Engineer: A lysine near the end of a helix stands out in this site on a CAP domain-containing protein from Spirochaetia.

The target is: MRRFLLLLLLISLGCQSAEPREKKVTVNPDATPHPSDSNVPQTPVQPQVADQTIRLNAQEAKFVELVNAYRIKVGCPALILDPTLEKLARNHSRDMATRDFFSHTNPDGQSPFDRMRAAGIRYSHAAENIAHGQRTAQEVLQSWLNSAGHKKNIENCKLRYHGIGFYDVTNHWTHVFATFR

The starting nanobody, numbered sequentially rather than by an antibody scheme, is: QVQLVESGGGSVQAGGSLRLSCAASGQTRRVLVMGWFRQAPGKEREGVAALNLILRSTYYADSVKGRFTVSLDNAKNTVYLQMNSLKPEDTALYYCAASEKWINRALNPKAYDYWGQGTQVTVSA

Structure prediction before any mutation:
């Protein structure tokens, strides 16, 4: 069957290299005045993430387990779930199903990066993988890792946060990644 | 570095069974795939069975499907090859192998980084 409908694109990687001042990694993500920034714990305290028992369906939860097992084995830090990225991933999977398209750019002309910005995300690195037809987390991860471009997104150790959306009615998948500024 | 030590080889009559073991030691955390390979005299080394440690998917050569089973004891870092209904054609030196790379073709010996010394399996008619 059509498990090879992954014909999708590495658009997200190009966007990472376009950030001019991304070297400023002093971790001032919410831009409060310098003294106030210290009120937010920044000593690699993991950001608040969505409760998996509330936000993830079974296949999404399995995907998070598997993709992070892979990342650890290839020497990358585990990706951290972010509630906003999770919502974006789920919304895009549903959108592809309900408006009948298969693309990173939606019919309104918004790229994944436009959607992240509209949701208030500032990033230094970002990426997206999409898929259609795979019924399980195992199948979609295998498909993405068998594709050099999608694998590069998953193996990019500079990506730190993610969201995963599986719309099980039509088997649409969206995996979004970001590193916040 | 990963070290692999096979055991469990030996002689058996056709129709019999053997279980091979491959104990992995050293820096095994990055191993993604483990496989069993065999080489009969005068033949090239060929893939027999493999196990992807992330997906837990298994792969078998057509000649052994339904007769051989690969499995993992994660606590012992040991991969097994259960060989049932053995045939004289299964006679070979059996090798365990491991890879730290993602492999599309798990039975391709060129994809594997670490190899054991091999254990002999001999099946009498």
């Amino acid at each position: 069957m059509r498990r090879f409908l992954l014909l999708l694109l590495l658009i997200s990687l190009g966007c990472q290299s376009a950030e001019p001042r991304e070297k400023k990694v002093t971790v001032n993500p919410d831009a409060t005045p310098h003294p106030s920034d210290s009120n937010v714990p920044q000593t690699p305290v993991q950001p608040q993430v969505a409760d998996q028992t509330i936000r993830l369906n079974a296949q999404e939860a399995k995907f998070v387990e598997l993709v992070n097992a892979y990342r650890i084995k290839v020497g990358c830090p585990a990706l951290i779930l972010d509630p906003t990225l999770e919502k974006l991933a789920r919304n895009h999977s549903r959108d592809m199903a309900t408006r009948d398209f298969f693309s990173h750019t939606n019919p309104d002309g918004q790229s994944p990066f436009d959607r992240m910005r509209a949701a208030g995300i500032r990033y230094s690195h970002a990426a997206e993988n999409i898929a259609h037809g795979q019924r399980t987390a195992q199948e979609v991860l295998q498909s993405w890792l068998n594709s050099a471009g999608h694998k590069k997104n998953i193996e990019n150790c500079k990506l730190r946060y993610h969201g995963i959306g599986f719309y099980d009615v039509t088997n649409h998948w969206t995996h979004v990644f970001a590193t916040f500024r | 570095q990963v070290q692999l030590v096979e055991s469990g080889g030996g002689s058996v009559q056709a129709g019999g069974s053997l279980r091979l073991s491959c104990a992995a030691s050293g820096q095994t955390r990055r191993v993604l795939v483990m496989g069993w390979f065999r080489q009969a005299p005068g033949k090239e080394r060929e893939g027999v069975a493999a196990l992807n440690l992330i997906l837990r998917s298994t792969y078998y050569a057509d000649s052994v499907k339904g007769r051989f089973t690969v499995s993992l004891d994660n606590a012992k870092n040991t991969v097994y090859l259960q060989m049932n209904s053995l045939k004289p054609e299964d006679t070979a030196l059996y090798y365990c192998a491991a890879s730290e790379k993602w492999i599309n073709r798990a039975l391709n010996p060129k994809a594997y980084d670490y190899w054991g010394q091999g254990t002999q399996v001999t099946v009498s008619a």

Analyst: That is the target's Lys73, in a mostly helical site. Every structure and outcome here is a model's prediction, plausible but unverified by experiment.

Engineer: The binder's Leu32, in CDR1, rests against target Tyr70 and Lys73, and Leu55, in CDR2, against Gln138 and Gln142. Does Leu32Gly/Leu55Gly compromise predicted binding?

Analyst: Yes, severely, and no reliable pose remains. Glycine probably leaves both patches uncovered and loosens the loops.

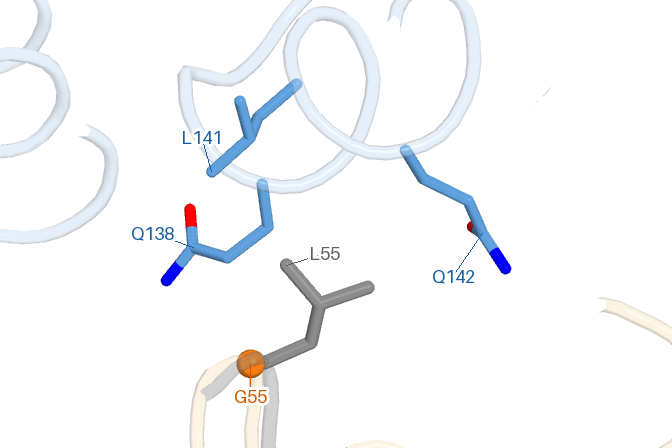
Leu55Gly, overlaid on the earlier pose near Gln138 and Gln142, with the old side chain gray, the new orange and target residues blue. Only one of the repeated predictions is pictured each time, with dashes for its possible hydrogen bonds; only those that persist from model to model count as bonds in the text.

Engineer: Arg30, in CDR1, leans on target Lys73. True or false: Arg30Ser weakens predicted binding.

Analyst: False; it barely shifts. Serine only grazes Lys73, so the long side chain seems dispensable.

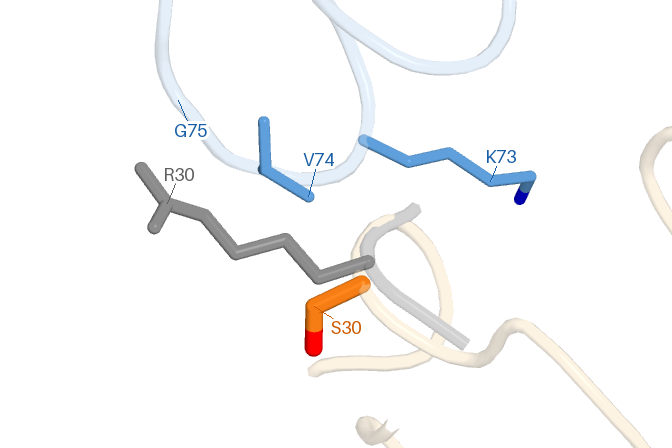
Arg30Ser near target Lys73, Val74 and Gly75.

Engineer: Back to the leucines covering target Tyr70, Lys73 and the glutamines. With Leu32Pro/Leu55Val, would modelled binding suffer?

Analyst: Yes, badly, with no dependable pose. Proline constrains the backbone and valine has less reach; either could be responsible.

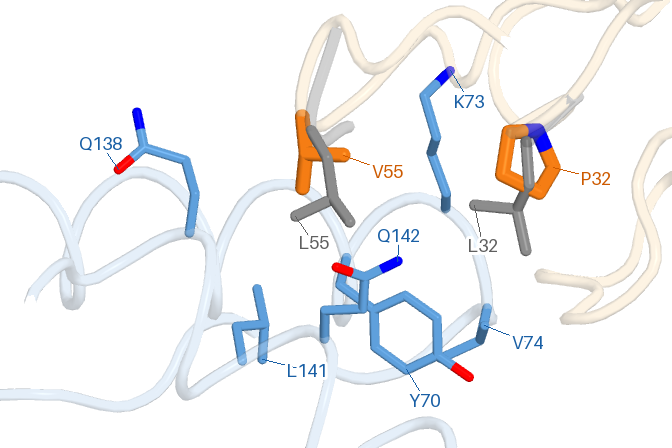
Leu32Pro/Leu55Val, overlaid on the earlier pose near target Tyr70, Lys73, Gln138 and Gln142.

Engineer: Asn104, in CDR3, meets target Asn146, and Leu55 the glutamines. How does Leu55Ile/Asn104Leu compare with the starting design in predicted affinity?

Analyst: It falls far short and cannot be placed confidently. Isoleucine branches earlier than leucine, while Asn104Leu removes a polar group, so shape or polarity may matter.

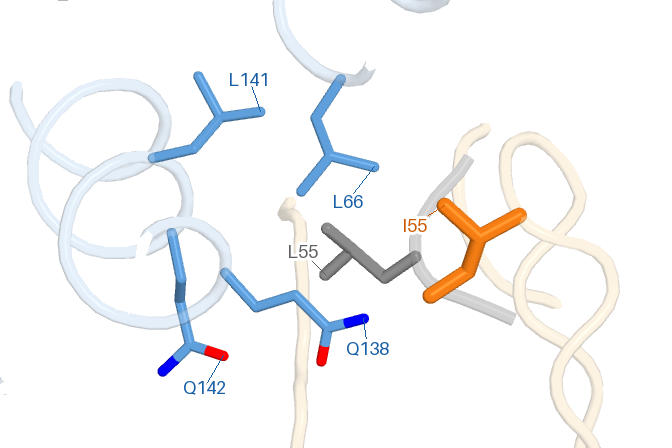
Leu55Ile near target Leu66, Gln138, Leu141 and Gln142.

Engineer: Arg30Ser/Leu55Glu alters the contacts with target Lys73 and the glutamines. Is the expected binding stronger or weaker?

Analyst: Much weaker, without a trustworthy pose. Arg30Ser alone is tolerated, which points to Leu55Glu. Burying a charge near the target's Leu141 is probably costly.

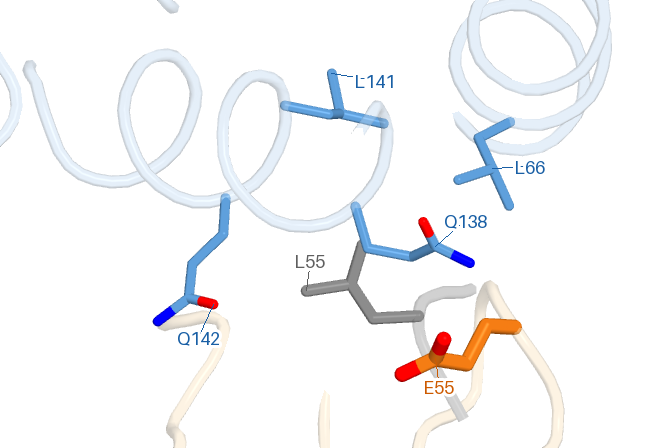
Leu55Glu near target Leu66, Gln138, Leu141 and Gln142.

Engineer: Val31's backbone hydrogen-bonds to target Lys73, and Ile54, in CDR2, sits against Ala69, Tyr70 and Lys73. Is predicted binding preserved, improved or reduced following Val31Ile/Ile54Thr?

Analyst: Greatly reduced, and the pose is uncertain. Threonine brings a hydroxyl to a largely nonpolar patch, though a bulkier residue 31 could also disturb CDR1.

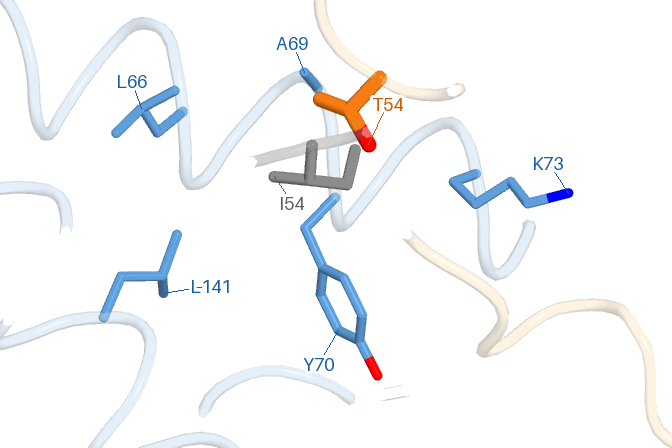
Ile54Thr near target Ala69, Tyr70 and Lys73.

Engineer: Arg30 and Ile54 both touch target Lys73. Does Arg30Ile/Ile54Leu compromise modelled binding?

Analyst: Yes, heavily; no credible pose emerges. Leucine is just as hydrophobic, so position 54 may need isoleucine's shape, but Arg30Ile could contribute.

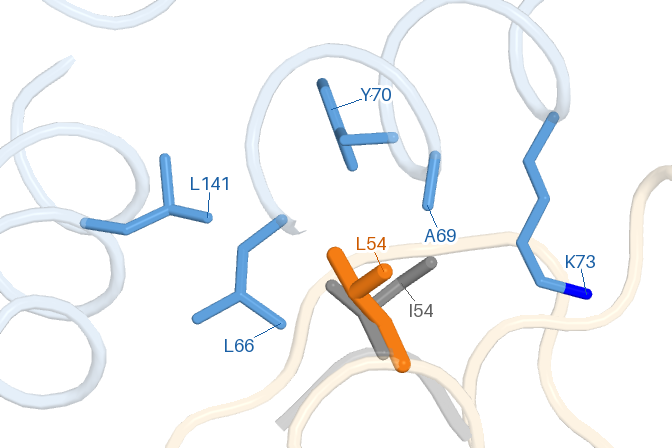
Ile54Leu near target Ala69, Tyr70 and Lys73.

Engineer: Leu55 covers the target's glutamines and Asn104 its Asn146. True or false: Leu55Asn/Asn104Glu weakens predicted binding.

Analyst: True, by a wide margin, and the placement is unreliable. Lost nonpolar cover at 55 may explain it, as may the new charge at 104.

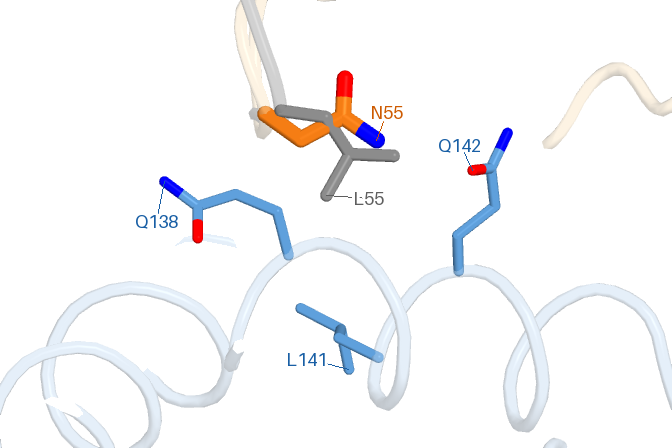
Leu55Asn, overlaid on the earlier pose near target Gln138, Leu141 and Gln142.

Engineer: Trp102, in CDR3, lies against target Tyr70 and Leu145 and hydrogen-bonds to Asn146, while Arg30 touches Lys73. With Arg30Lys/Trp102Tyr, would expected binding suffer?

Analyst: Yes, greatly, leaving no convincing pose. Arg30Lys keeps the charge, so I suspect tyrosine, which is smaller and places its hydrogen-bond donor differently.

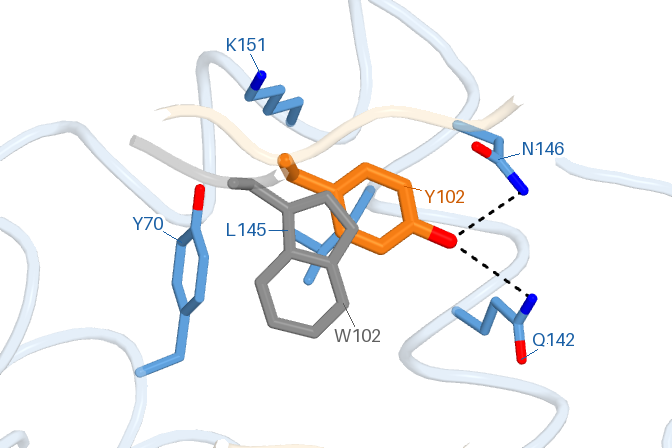
Trp102Tyr near target Tyr70, Leu145 and Asn146.

Engineer: Arg29's backbone, in CDR1, hydrogen-bonds to target Lys73, and Asn104 meets Asn146. How does Arg29Gly/Asn104Ala compare in predicted affinity?

Analyst: It outperforms the starting design and becomes the best design so far. Glycine keeps the backbone bond, while alanine just brushes Asn146. Removing a positive charge near Lys73 or freeing the loop might help, but neither change is isolated.

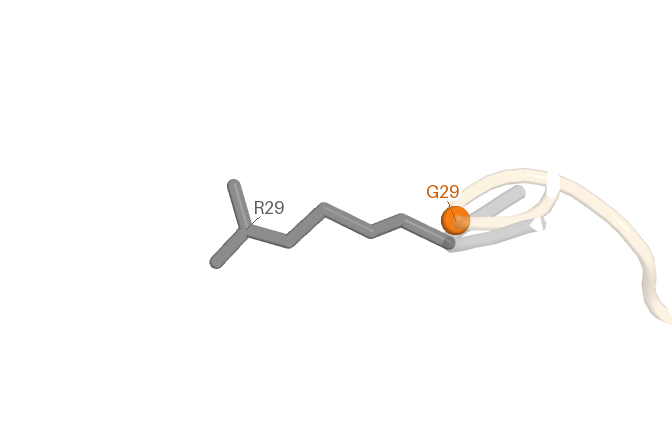
Arg29Gly, with no target residue close enough to be drawn.

Engineer: The binder's Met34 and Arg105 make no steady target contact. Does adding Met34Leu/Arg105Asp give stronger or weaker modelled binding?

Analyst: Stronger, so both carry forward. Neither new residue makes steady contact, and the binder's Arg56 now approaches target Lys62, a like charge. The contacts don't explain the gain.

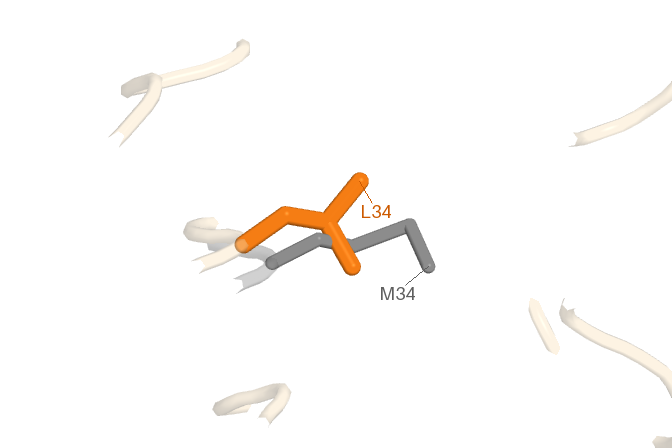
Met34Leu, with no target residue near enough to show.

Engineer: Leu55 now touches target Leu141 too, and Trp102 also reaches Gln142. Is predicted binding preserved, improved or reduced following Leu55Thr/Trp102Tyr?

Analyst: Sharply reduced, with no settled pose. Both changes shrink large hydrophobic side chains, probably leaving gaps against the helices.

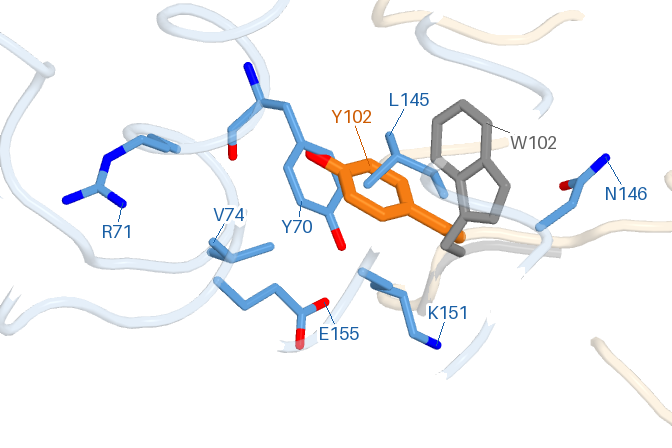
Trp102Tyr, overlaid on the earlier pose near target Tyr70, Leu145 and Asn146.

Engineer: Leu32 still rests against target Tyr70 and Lys73. Does Leu32Ile compromise predicted binding?

Analyst: No, it's an improvement, and this becomes the best design so far. Isoleucine touches the same residues. Its branching may fit the ring and the lysine's hydrocarbon stem more snugly, or steady CDR1.

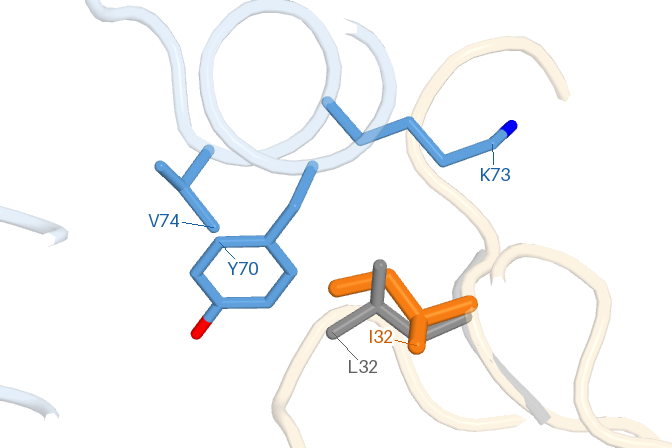
Leu32Ile near target Tyr70, Lys73 and Val74.

Engineer: Arg30 now only skims target Lys73, Val74 and Gly75. True or false: Arg30Ser weakens modelled binding here.

Analyst: False; it hardly moves, and Arg30 stays. Serine grazes Lys73, and the binder's Ala104 loses its contact with Asn146, suggesting both positions are peripheral.

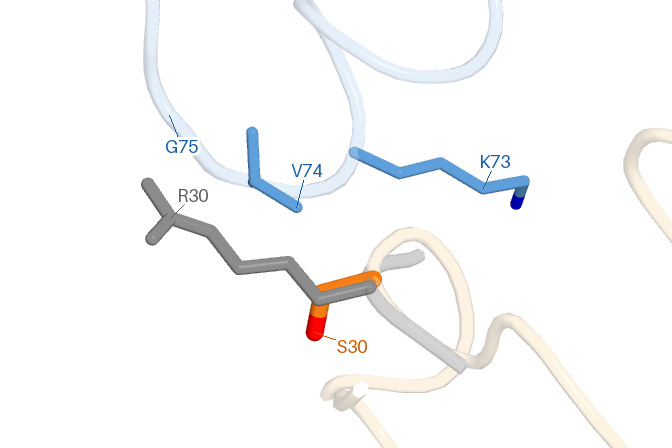
Arg30Ser beside target Lys73, Val74 and Gly75.

Engineer: Ile32 covers target Tyr70 and Lys73, and Leu55 the glutamines. With Ile32Glu/Leu55Gln, would predicted binding suffer?

Analyst: Yes, severely, and the pose is in doubt. Although glutamate could pair with lysine, and glutamine with glutamine, these surfaces seem to prefer nonpolar cover.

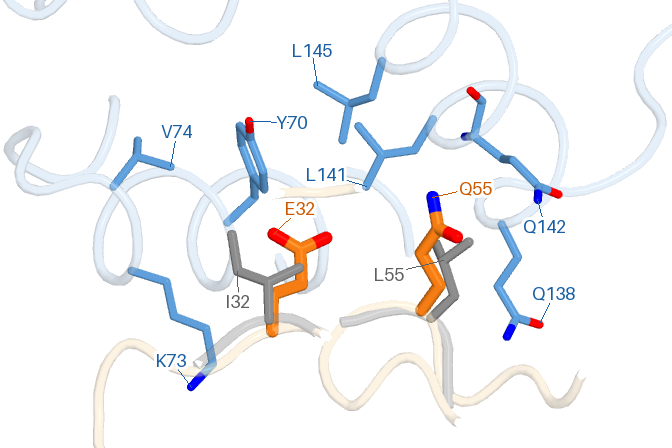
Ile32Glu/Leu55Gln, overlaid on the earlier pose near target Tyr70, Lys73, Gln138 and Gln142.

Engineer: Trp102 spans target Tyr70, Gln142, Leu145 and Asn146, and Ala104 touches Asn146. How does Trp102Met/Ala104Leu compare with the best design so far in expected affinity?

Analyst: It falls far short. Methionine keeps Gln142 and Leu145 but loses Tyr70 and the Asn146 hydrogen bond, while leucine touches Gln142 and Asn146. The binder's Ile103 gains a backbone bond to Gln142, but its Tyr59 loses a hydrogen bond there and Ile32 leaves Lys73. Losing the broad ring or adding bulk at 104 may shift the whole interface.

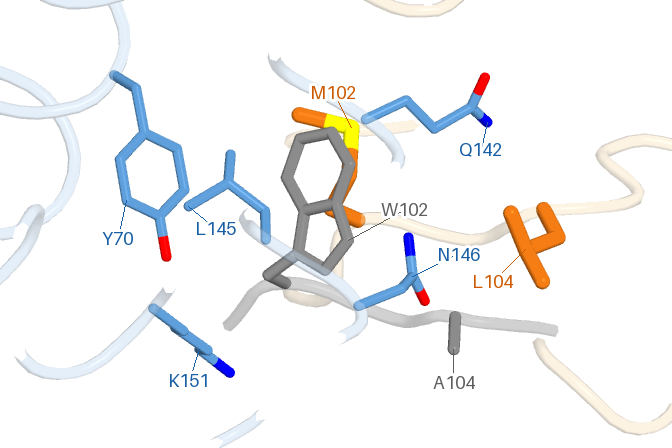
Trp102Met/Ala104Leu near target Tyr70, Gln142, Leu145 and Asn146.

Engineer: Gly29's backbone bonds to target Lys73, and Ile32 meets Tyr70 and Lys73. Does Gly29Thr/Ile32Leu give stronger or weaker predicted binding?

Analyst: Weaker, although those contacts persist. Undoing the favorable Leu32Ile probably contributes; threonine's share is unclear.

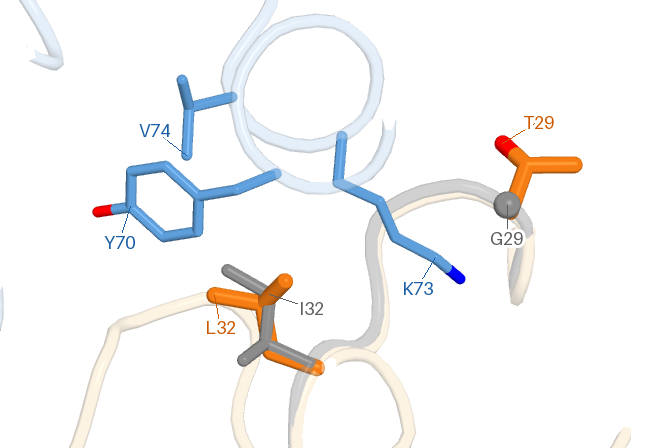
Gly29Thr/Ile32Leu near target Tyr70, Lys73 and Val74.

Engineer: Arg30 skims the target around Lys73, and Ala104 touches Asn146. Is modelled binding preserved, improved or reduced following Arg30Ser/Ala104Asn?

Analyst: Preserved, and neither change is kept. Serine grazes Lys73, while asparagine touches Asn146 and hydrogen-bonds to its backbone. An exposed bond may gain little over bonding to water.

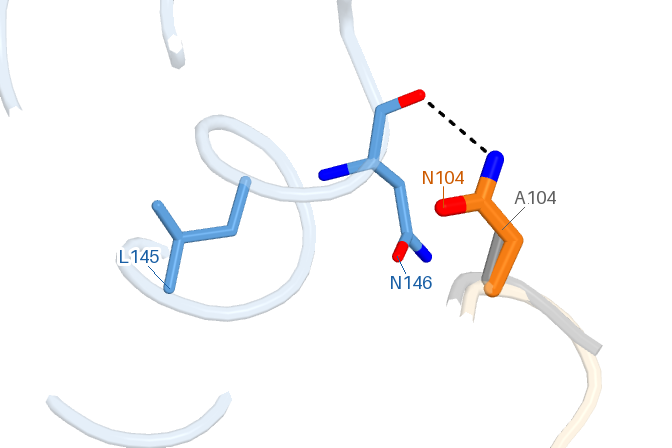
Ala104Asn near target Leu145 and Asn146.

Engineer: Which design comes out best overall?

Analyst: The one carrying Arg29Gly/Leu32Ile/Met34Leu/Asn104Ala/Arg105Asp. It is predicted to bind far better than the start, with a confidently modelled interface.

Its sequence is: QVQLVESGGGSVQAGGSLRLSCAASGQTGRVIVLGWFRQAPGKEREGVAALNLILRSTYYADSVKGRFTVSLDNAKNTVYLQMNSLKPEDTALYYCAASEKWIADALNPKAYDYWGQGTQVTVSA

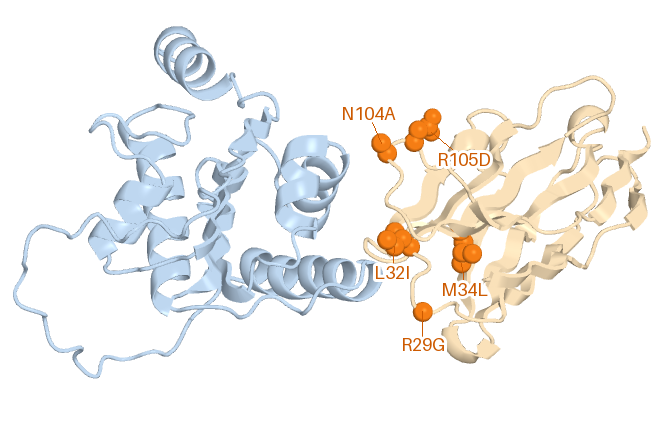
The final complex, with the target pale blue, the binder pale orange and side chains that differ from the start as orange spheres.

Engineer: What does this target want from a binder?

Analyst: The predictions favor closely fitted hydrophobic side chains: isoleucine at binder positions 32 and 54 against target Tyr70 and Lys73, leucine at 55 against Gln138 and Gln142, and tryptophan at 102 across Tyr70 and Leu145. Hydrogen bonds complete the interface, from the binder's backbone at 29 and 31 to Lys73, from Tyr59 to Gln142, and from Trp102 to Asn146. Position 30 accepts arginine or serine, and 104 alanine or asparagine.

They disfavor shrinking those hydrophobic side chains or adding polarity or charge there. Even similar replacements at 54, 55 and 102 look risky, though each comes paired with another change, so individual blame remains an inference.